Client: I have a nanobody design against a Bacillaceae protein annotated as Pathogenicity locus.

The target sequence is: MAVFQEAPSIGPSLAEKIVNDLEIYDLNTMKNKKGGELFDQLEKQLGVWTDPCVEDQIRCLIYYANNPQSRKRWFDFTQERKAYRIKYGYPDSRPAKAWYEINES

The starting nanobody is: QVQLVESGGGLVQPGGSLRLSCVASGFTDGPYMDNWFRQAPGKEREFVAGVSSGDGSTYYADSVKGRFTVSRDDAKNTVYLQMNSLKPEDTGVYYCKRQDSIDFSGLWGQGTQVTVSS

Here is the predicted structure of the unmutated complex.
Amino acid sequence: MAVFQEAPSIGPSLAEKIVNDLEIYDLNTMKNKKGGELFDQLEKQLGVWTDPCVEDQIRCLIYYANNPQSRKRWFDFTQERKAYRIKYGYPDSRPAKAWYEINES
Amino acid sequence: QVQLVESGGGLVQPGGSLRLSCVASGFTDGPYMDNWFRQAPGKEREFVAGVSSGDGSTYYADSVKGRFTVSRDDAKNTVYLQMNSLKPEDTGVYYCKRQDSIDFSGLWGQGTQVTVSS
């Protein structure tokens, strides 16, 4: 969480997942990551598919790691993400269950 | 945390229509989902419809597809649920929830009653 504190558009929940589930602990490691691949790994850890704009947040963080003066926000990466998913799709192993199907009884 | 207030519920005959509103009392930075849930007496709360704050993608439970439409008005910080062709099984308290896209947390509104009865 504190590791990514200065990055734009990254809240505590995503920061915790990046550290704990994706095992990435600093911006230097982040520089060479692929946003689509990290998002797919995140969904695998969550066990459900979620809001595709979370990938935009991840792409924003990668960009910031490579451009520390950047003020870009997650929504600046939506077009890039949509183009990527049109070309490459999602993995066959993507969770079939949606986040809103998690029972909250 | 953003407070959400639902309104627009009421008593309506089968086949009728209602439009629910969910007004948020604050700004939420970053992506989230604005979701509608409902709960009938003695039953579990169930998902109805949701809309992404980021790209506007919409999602519907099978039981309401083609009858209900969820939408956002960003200028009013409001989410709507247009309910058409209402059936008695749509009866319940309708809640909105602004839901975090990572840990799925968020506050529930107090709900608005929808009753579909002859």

How does it sit?

Consultant: All the structures and binding effects here come from computation, not measurement. Numbering is sequential along each chain, not by an antibody scheme.

In CDR3, the nanobody's I102 rests against target S13, L14, K17 and V54, and its F104 against target L46, V48, W99 and I102. Target D51 takes hydrogen bonds from S52 in CDR2 and S101 in CDR3. Nanobody M33, F47 and Y59 cover an aromatic patch made of target W49, W99 and Y100. Salt bridges link nanobody D29, D55 and K97 to target R73, R81 and E104, respectively.

Client: Take that as the template, the best design so far. What about P to L at position 31 in CDR1, with S to E at 101 in CDR3?

Consultant: This mutant is predicted to bind far worse, and has no reliable pose. In the template, P31 lies against target C53, Q57 and W74, while S101 hydrogen-bonds to D51 and, through the backbone, to T50. A glutamate beside D51 could be repelled, but the pair cannot separate the two mutations.

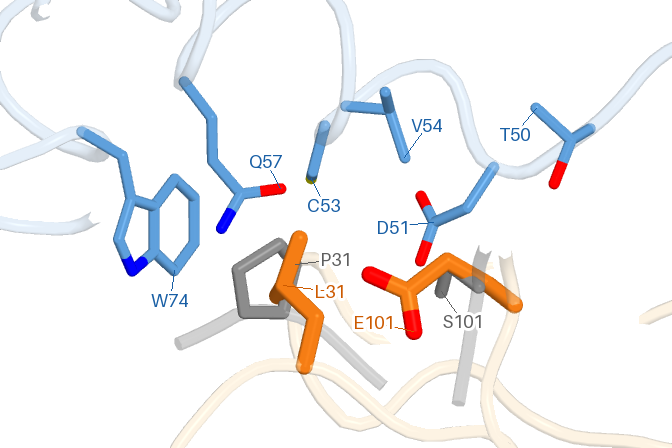
P to L at 31 and S to E at 101 by target T50, D51, C53, V54, Q57 and W74, with old side chains gray, new ones orange and target residues blue. Only one of the repeated predictions is pictured each time, with dashes for its possible hydrogen bonds; only those that persist from model to model count as bonds in the text.

Client: And N to W at position 35 in CDR1, with G to I at 54 in CDR2?

Consultant: The calculation strongly disfavors them and finds no convincing placement. N35 only grazes target W99, and G54 brushes target C53 and W74. Both replacements are much bulkier, so either might crowd its surroundings.

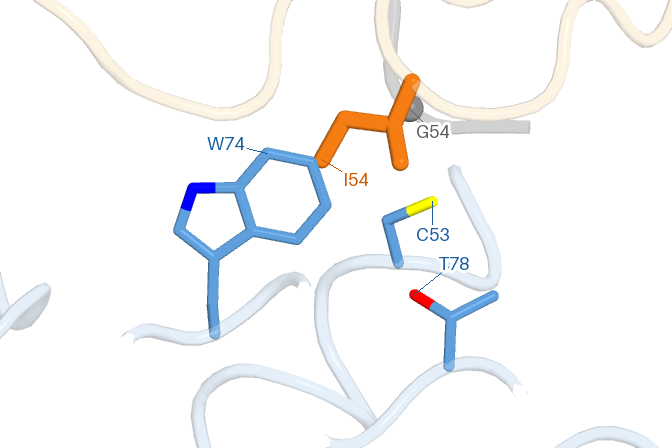
G to I at 54, laid onto the template's pose, near target C53, W74 and T78.

Client: What about N to L at position 35, with G to S at 54?

Consultant: Predicted binding is again far worse, with no trustworthy pose. These replacements are smaller, so bulk may not be the whole story. The turn at 54 may need glycine's backbone freedom, or position 35 may need its polar amide.

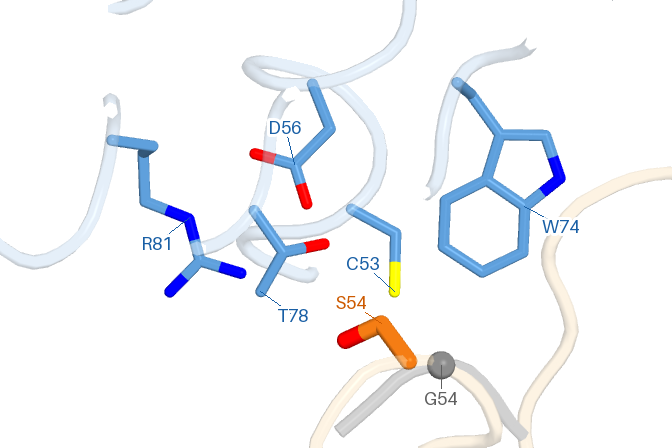
G to S at 54 near target C53, D56, W74, T78 and R81.

Client: How about S to A at position 52 in CDR2, with D to N at 103 in CDR3?

Consultant: The calculation is about neutral, so the template stays. Alanine gives up the hydrogen bond to target D51, while asparagine keeps the one aspartate makes to target S13. Unless the effects cancel, neither the hydroxyl at 52 nor the charge at 103 seems essential.

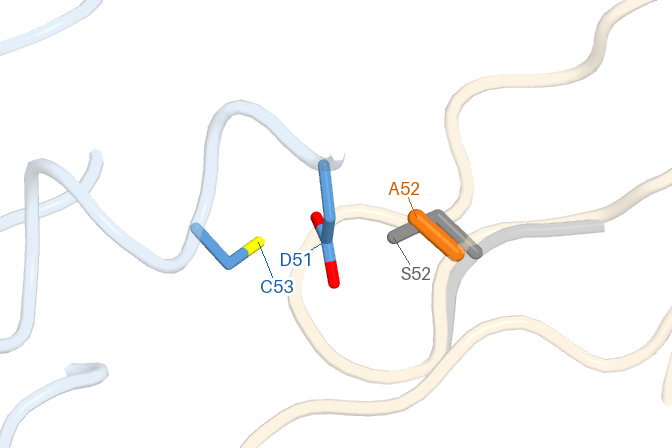
S to A at 52 beside target D51 and C53.

Client: What happens with D to E at position 55 in CDR2 and S to K at 101?

Consultant: That mutant is predicted to bind worse. E55 forms salt bridges with both target R81 and K82, but loses aspartate's packing against C53 and K82. K101 keeps the backbone bond to target T50, trades the D51 hydrogen bond for a salt bridge, and reaches C53 and V54. Nanobody Y59 also gains a hydrogen bond to D51. These gains don't explain the result, though burying long charged side chains may be costly.

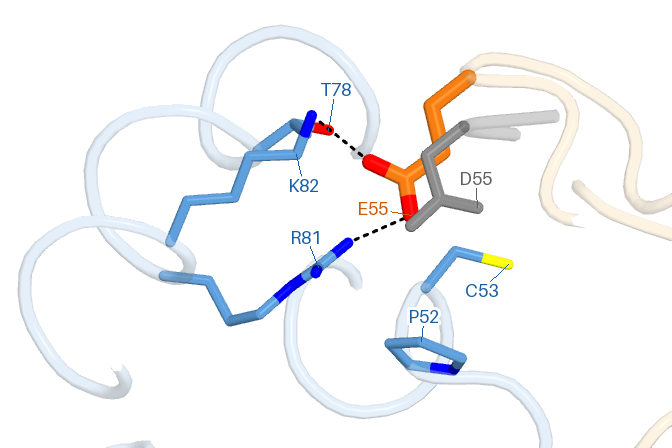
D to E at 55 among target P52, C53, T78, R81 and K82.

Client: And D to E at position 29 in CDR1?

Consultant: Predicted binding is essentially unchanged, and the mutation is not kept. Either acid pairs with target R73, which suggests the extra methylene is easily accommodated.

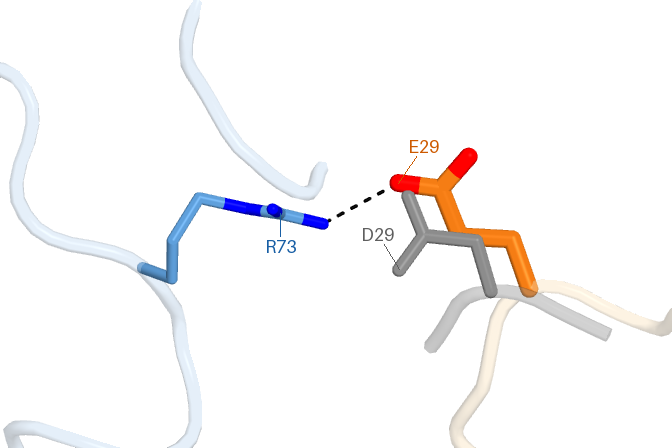
D to E at 29 beside target R73.

Client: What about I to W at position 102 in CDR3?

Consultant: It is disfavored by the calculation. Tryptophan still meets target S13, L14 and V54, but exchanges K17 for Q57. A broad, flat ring probably suits this partly hydrophobic site less well than a compact, branched chain.

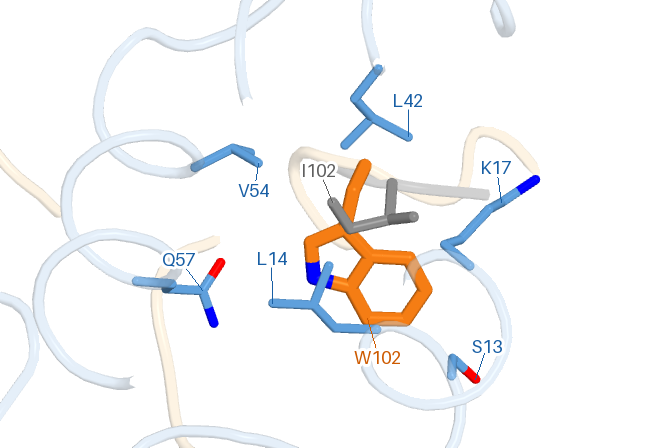
I to W at 102 among target S13, L14, K17, L42, V54 and Q57.

Client: Consider Y to F at position 59 in CDR2, with G to A at 106 in CDR3.

Consultant: This mutant is predicted to bind better and becomes the template. F59 retains tyrosine's packing on target W49 and W99 and adds P52. A106 lightly touches target E104, where glycine has no steady contact. The gain comes despite losing the D29 salt bridge to target R73 and the P31 contact with target W74. Closer nonpolar packing or a stiffer CDR3 could be responsible.

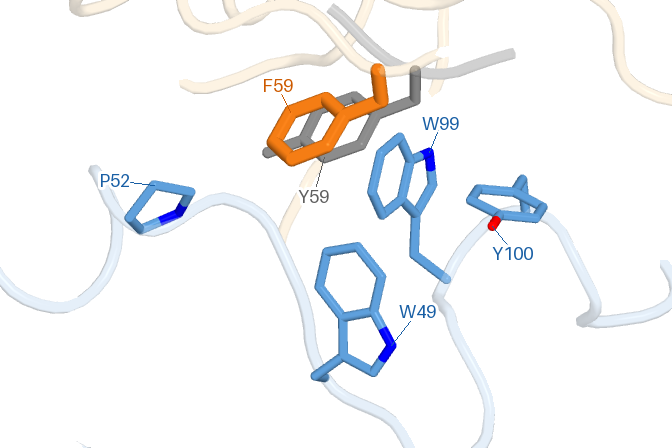
Y to F at 59 by target W49, P52, W99 and Y100.

Client: From there, D to S at position 55?

Consultant: The calculation disfavors it. In this template, D55 bridges to target R81 and K82 and packs against C53, T78 and K82. Serine only skims C53, W74 and R81. This basic patch apparently rewards a negative charge.

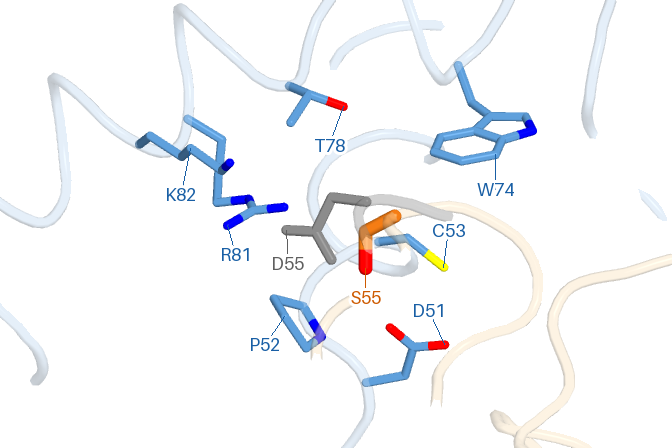
D to S at 55 near target D51, P52, C53, W74, T78, R81 and K82.

Client: And Q to P at position 99 in CDR3?

Consultant: Binding is predicted to be far worse, with no dependable pose. Glutamine makes only glancing contact with target W99 and Y100, so lost contacts explain little. Proline removes a backbone NH and restricts the chain, which may distort CDR3.

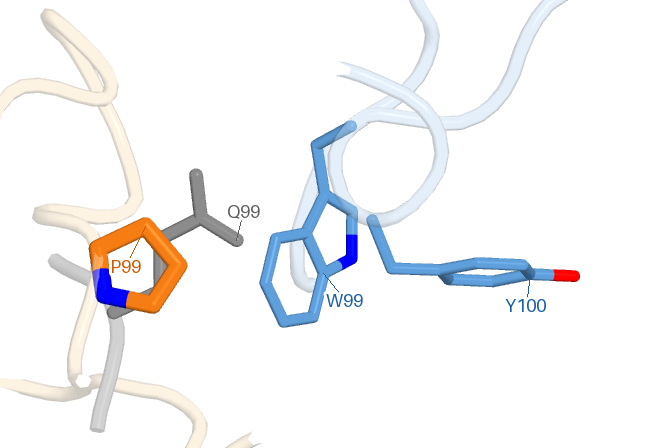
Q to P at 99 near target W99 and Y100.

Client: What about G to N at position 54, with I to L at 102?

Consultant: The pair is strongly disfavored by the calculation. N54 packs against target W74, which glycine only brushes. L102 keeps target S13, L14 and V54 but loses K17, and nanobody D103 loses its hydrogen bond to S13. A backbone shift is plausible, but either mutation could cause it.

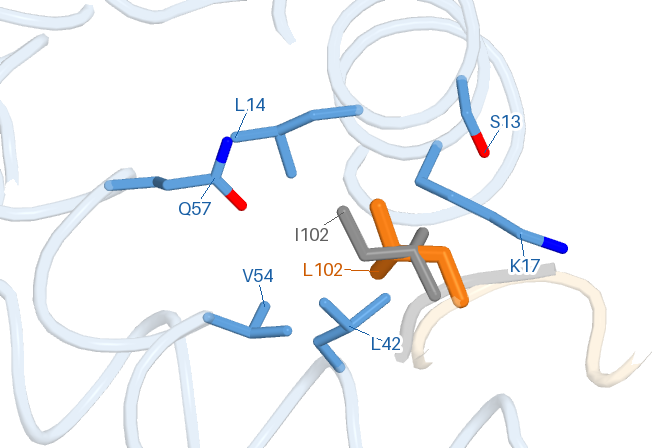
I to L at 102 among target S13, L14, K17, L42, V54 and Q57.

Client: How does S to D at position 52 fare?

Consultant: It is predicted to bind far worse, and no reliable pose emerges. Serine donates a hydrogen bond to target D51, whereas aspartate would set one carboxylate against another. Since alanine is tolerated in the earlier pair, repulsion is a likelier cause than the missing bond.

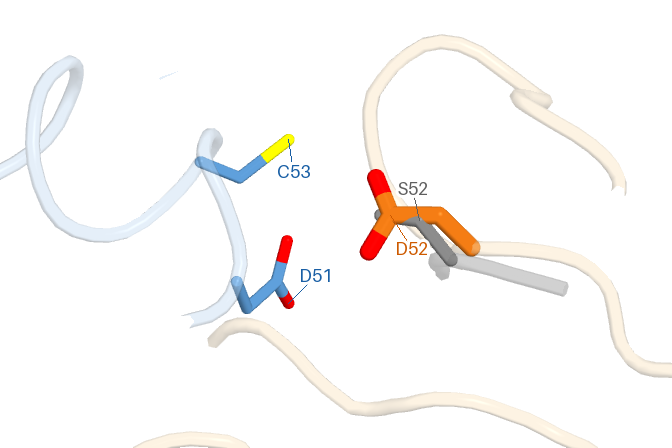
S to D at 52 beside target D51 and C53.

Client: And F back to Y at position 59?

Consultant: The calculation rates it about the same, so F59 stays. Tyrosine keeps target W49 and W99 but loses P52, and nanobody D55 sits close to the like charge of target D51. Either ring seems to serve, which suggests that A106, still present here, contributes to the earlier gain.

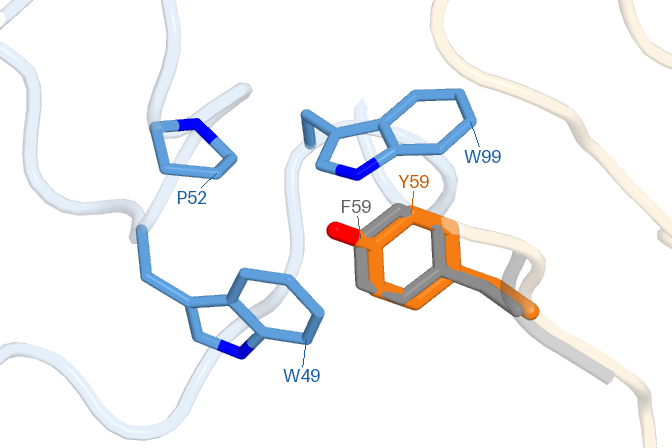
F to Y at 59 by target W49, P52 and W99.

Client: What about P to M at position 31, with N to M at 35?

Consultant: Predicted binding is worse. Proline here packs only on target Q57, while M31 adds D51, C53 and W74. M35 lies against target Y100, where asparagine grazes W99. However, nanobody M33 loses target D51, and F104 loses target T50. The longer side chains may gain contacts by displacing their neighbors.

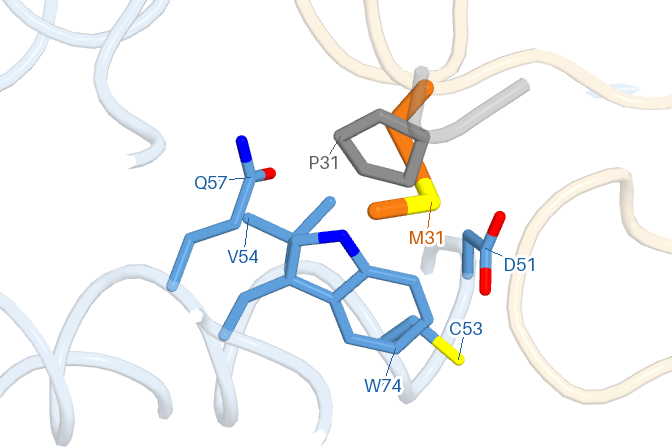
P to M at 31 among target D51, C53, V54, Q57 and W74.

Client: And D to H at position 100 in CDR3?

Consultant: The calculation favors it, and H100 joins the template. Aspartate has no steady target contact and histidine just grazes target S13, so contacts hardly explain the gain. Removing a negative charge from the loop that binds target D51 may help.

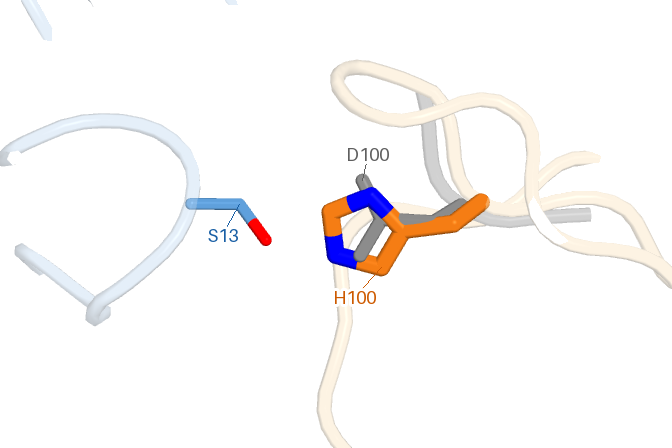
D to H at 100 near target S13.

Client: What about P to L at position 31 by itself?

Consultant: This mutant is predicted to bind better and becomes the template. Leucine extends proline's contact with target Q57 to C53, V54 and W74, apparently filling a largely nonpolar patch. Nanobody N35 also gains a hydrogen bond to target W99. This points to E101 as the problem in the first mutant, although the templates differ.

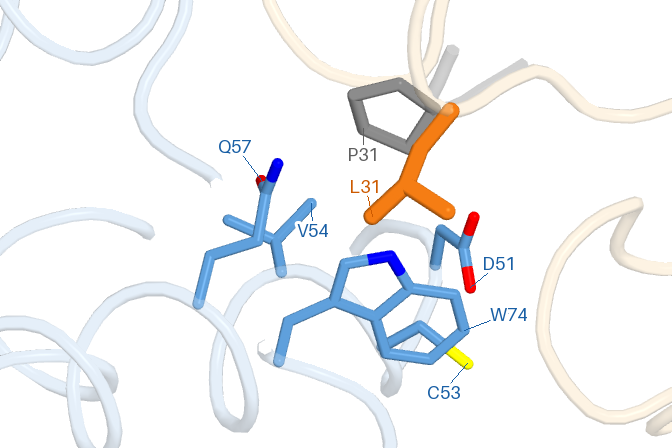
P to L at 31 among target D51, C53, V54, Q57 and W74.

Client: Which design is best overall?

Consultant: That one, with P to L at 31, Y to F at 59, D to H at 100 and G to A at 106. It is predicted to bind far better than the starting design, with a confidently modelled interface.

Its sequence is: QVQLVESGGGLVQPGGSLRLSCVASGFTDGLYMDNWFRQAPGKEREFVAGVSSGDGSTFYADSVKGRFTVSRDDAKNTVYLQMNSLKPEDTGVYYCKRQHSIDFSALWGQGTQVTVSS

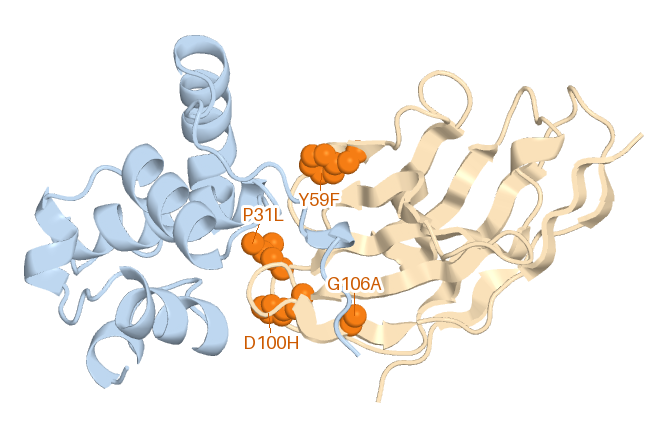
The final complex, with the target pale blue, the nanobody pale orange and side chains that differ from the start as orange spheres.

Client: So what does this target want from a binder?

Consultant: The predictions favor well-fitted hydrophobic side chains around a polar center. On the nanobody, that means leucine at 31 against target C53, V54 and W74, isoleucine at 102 against target L14, K17 and V54, and phenylalanine or tyrosine at 59 against target W49 and W99. Nanobody M33, F47 and F104 also pack around W99, though no mutant tests them.

For the polar contacts, they favor small neutral residues at 52 and 101 beside target D51, and aspartate at 55 facing target R81 and K82. Away from the main contacts, they favor histidine over aspartate at 100, and probably alanine at 106.

They argue against acids at 52 and probably 101, proline at 99 and tryptophan at 102. Nanobody N35 and G54 are safest left alone, since every mutant changing either is disfavored, though always with a second mutation present.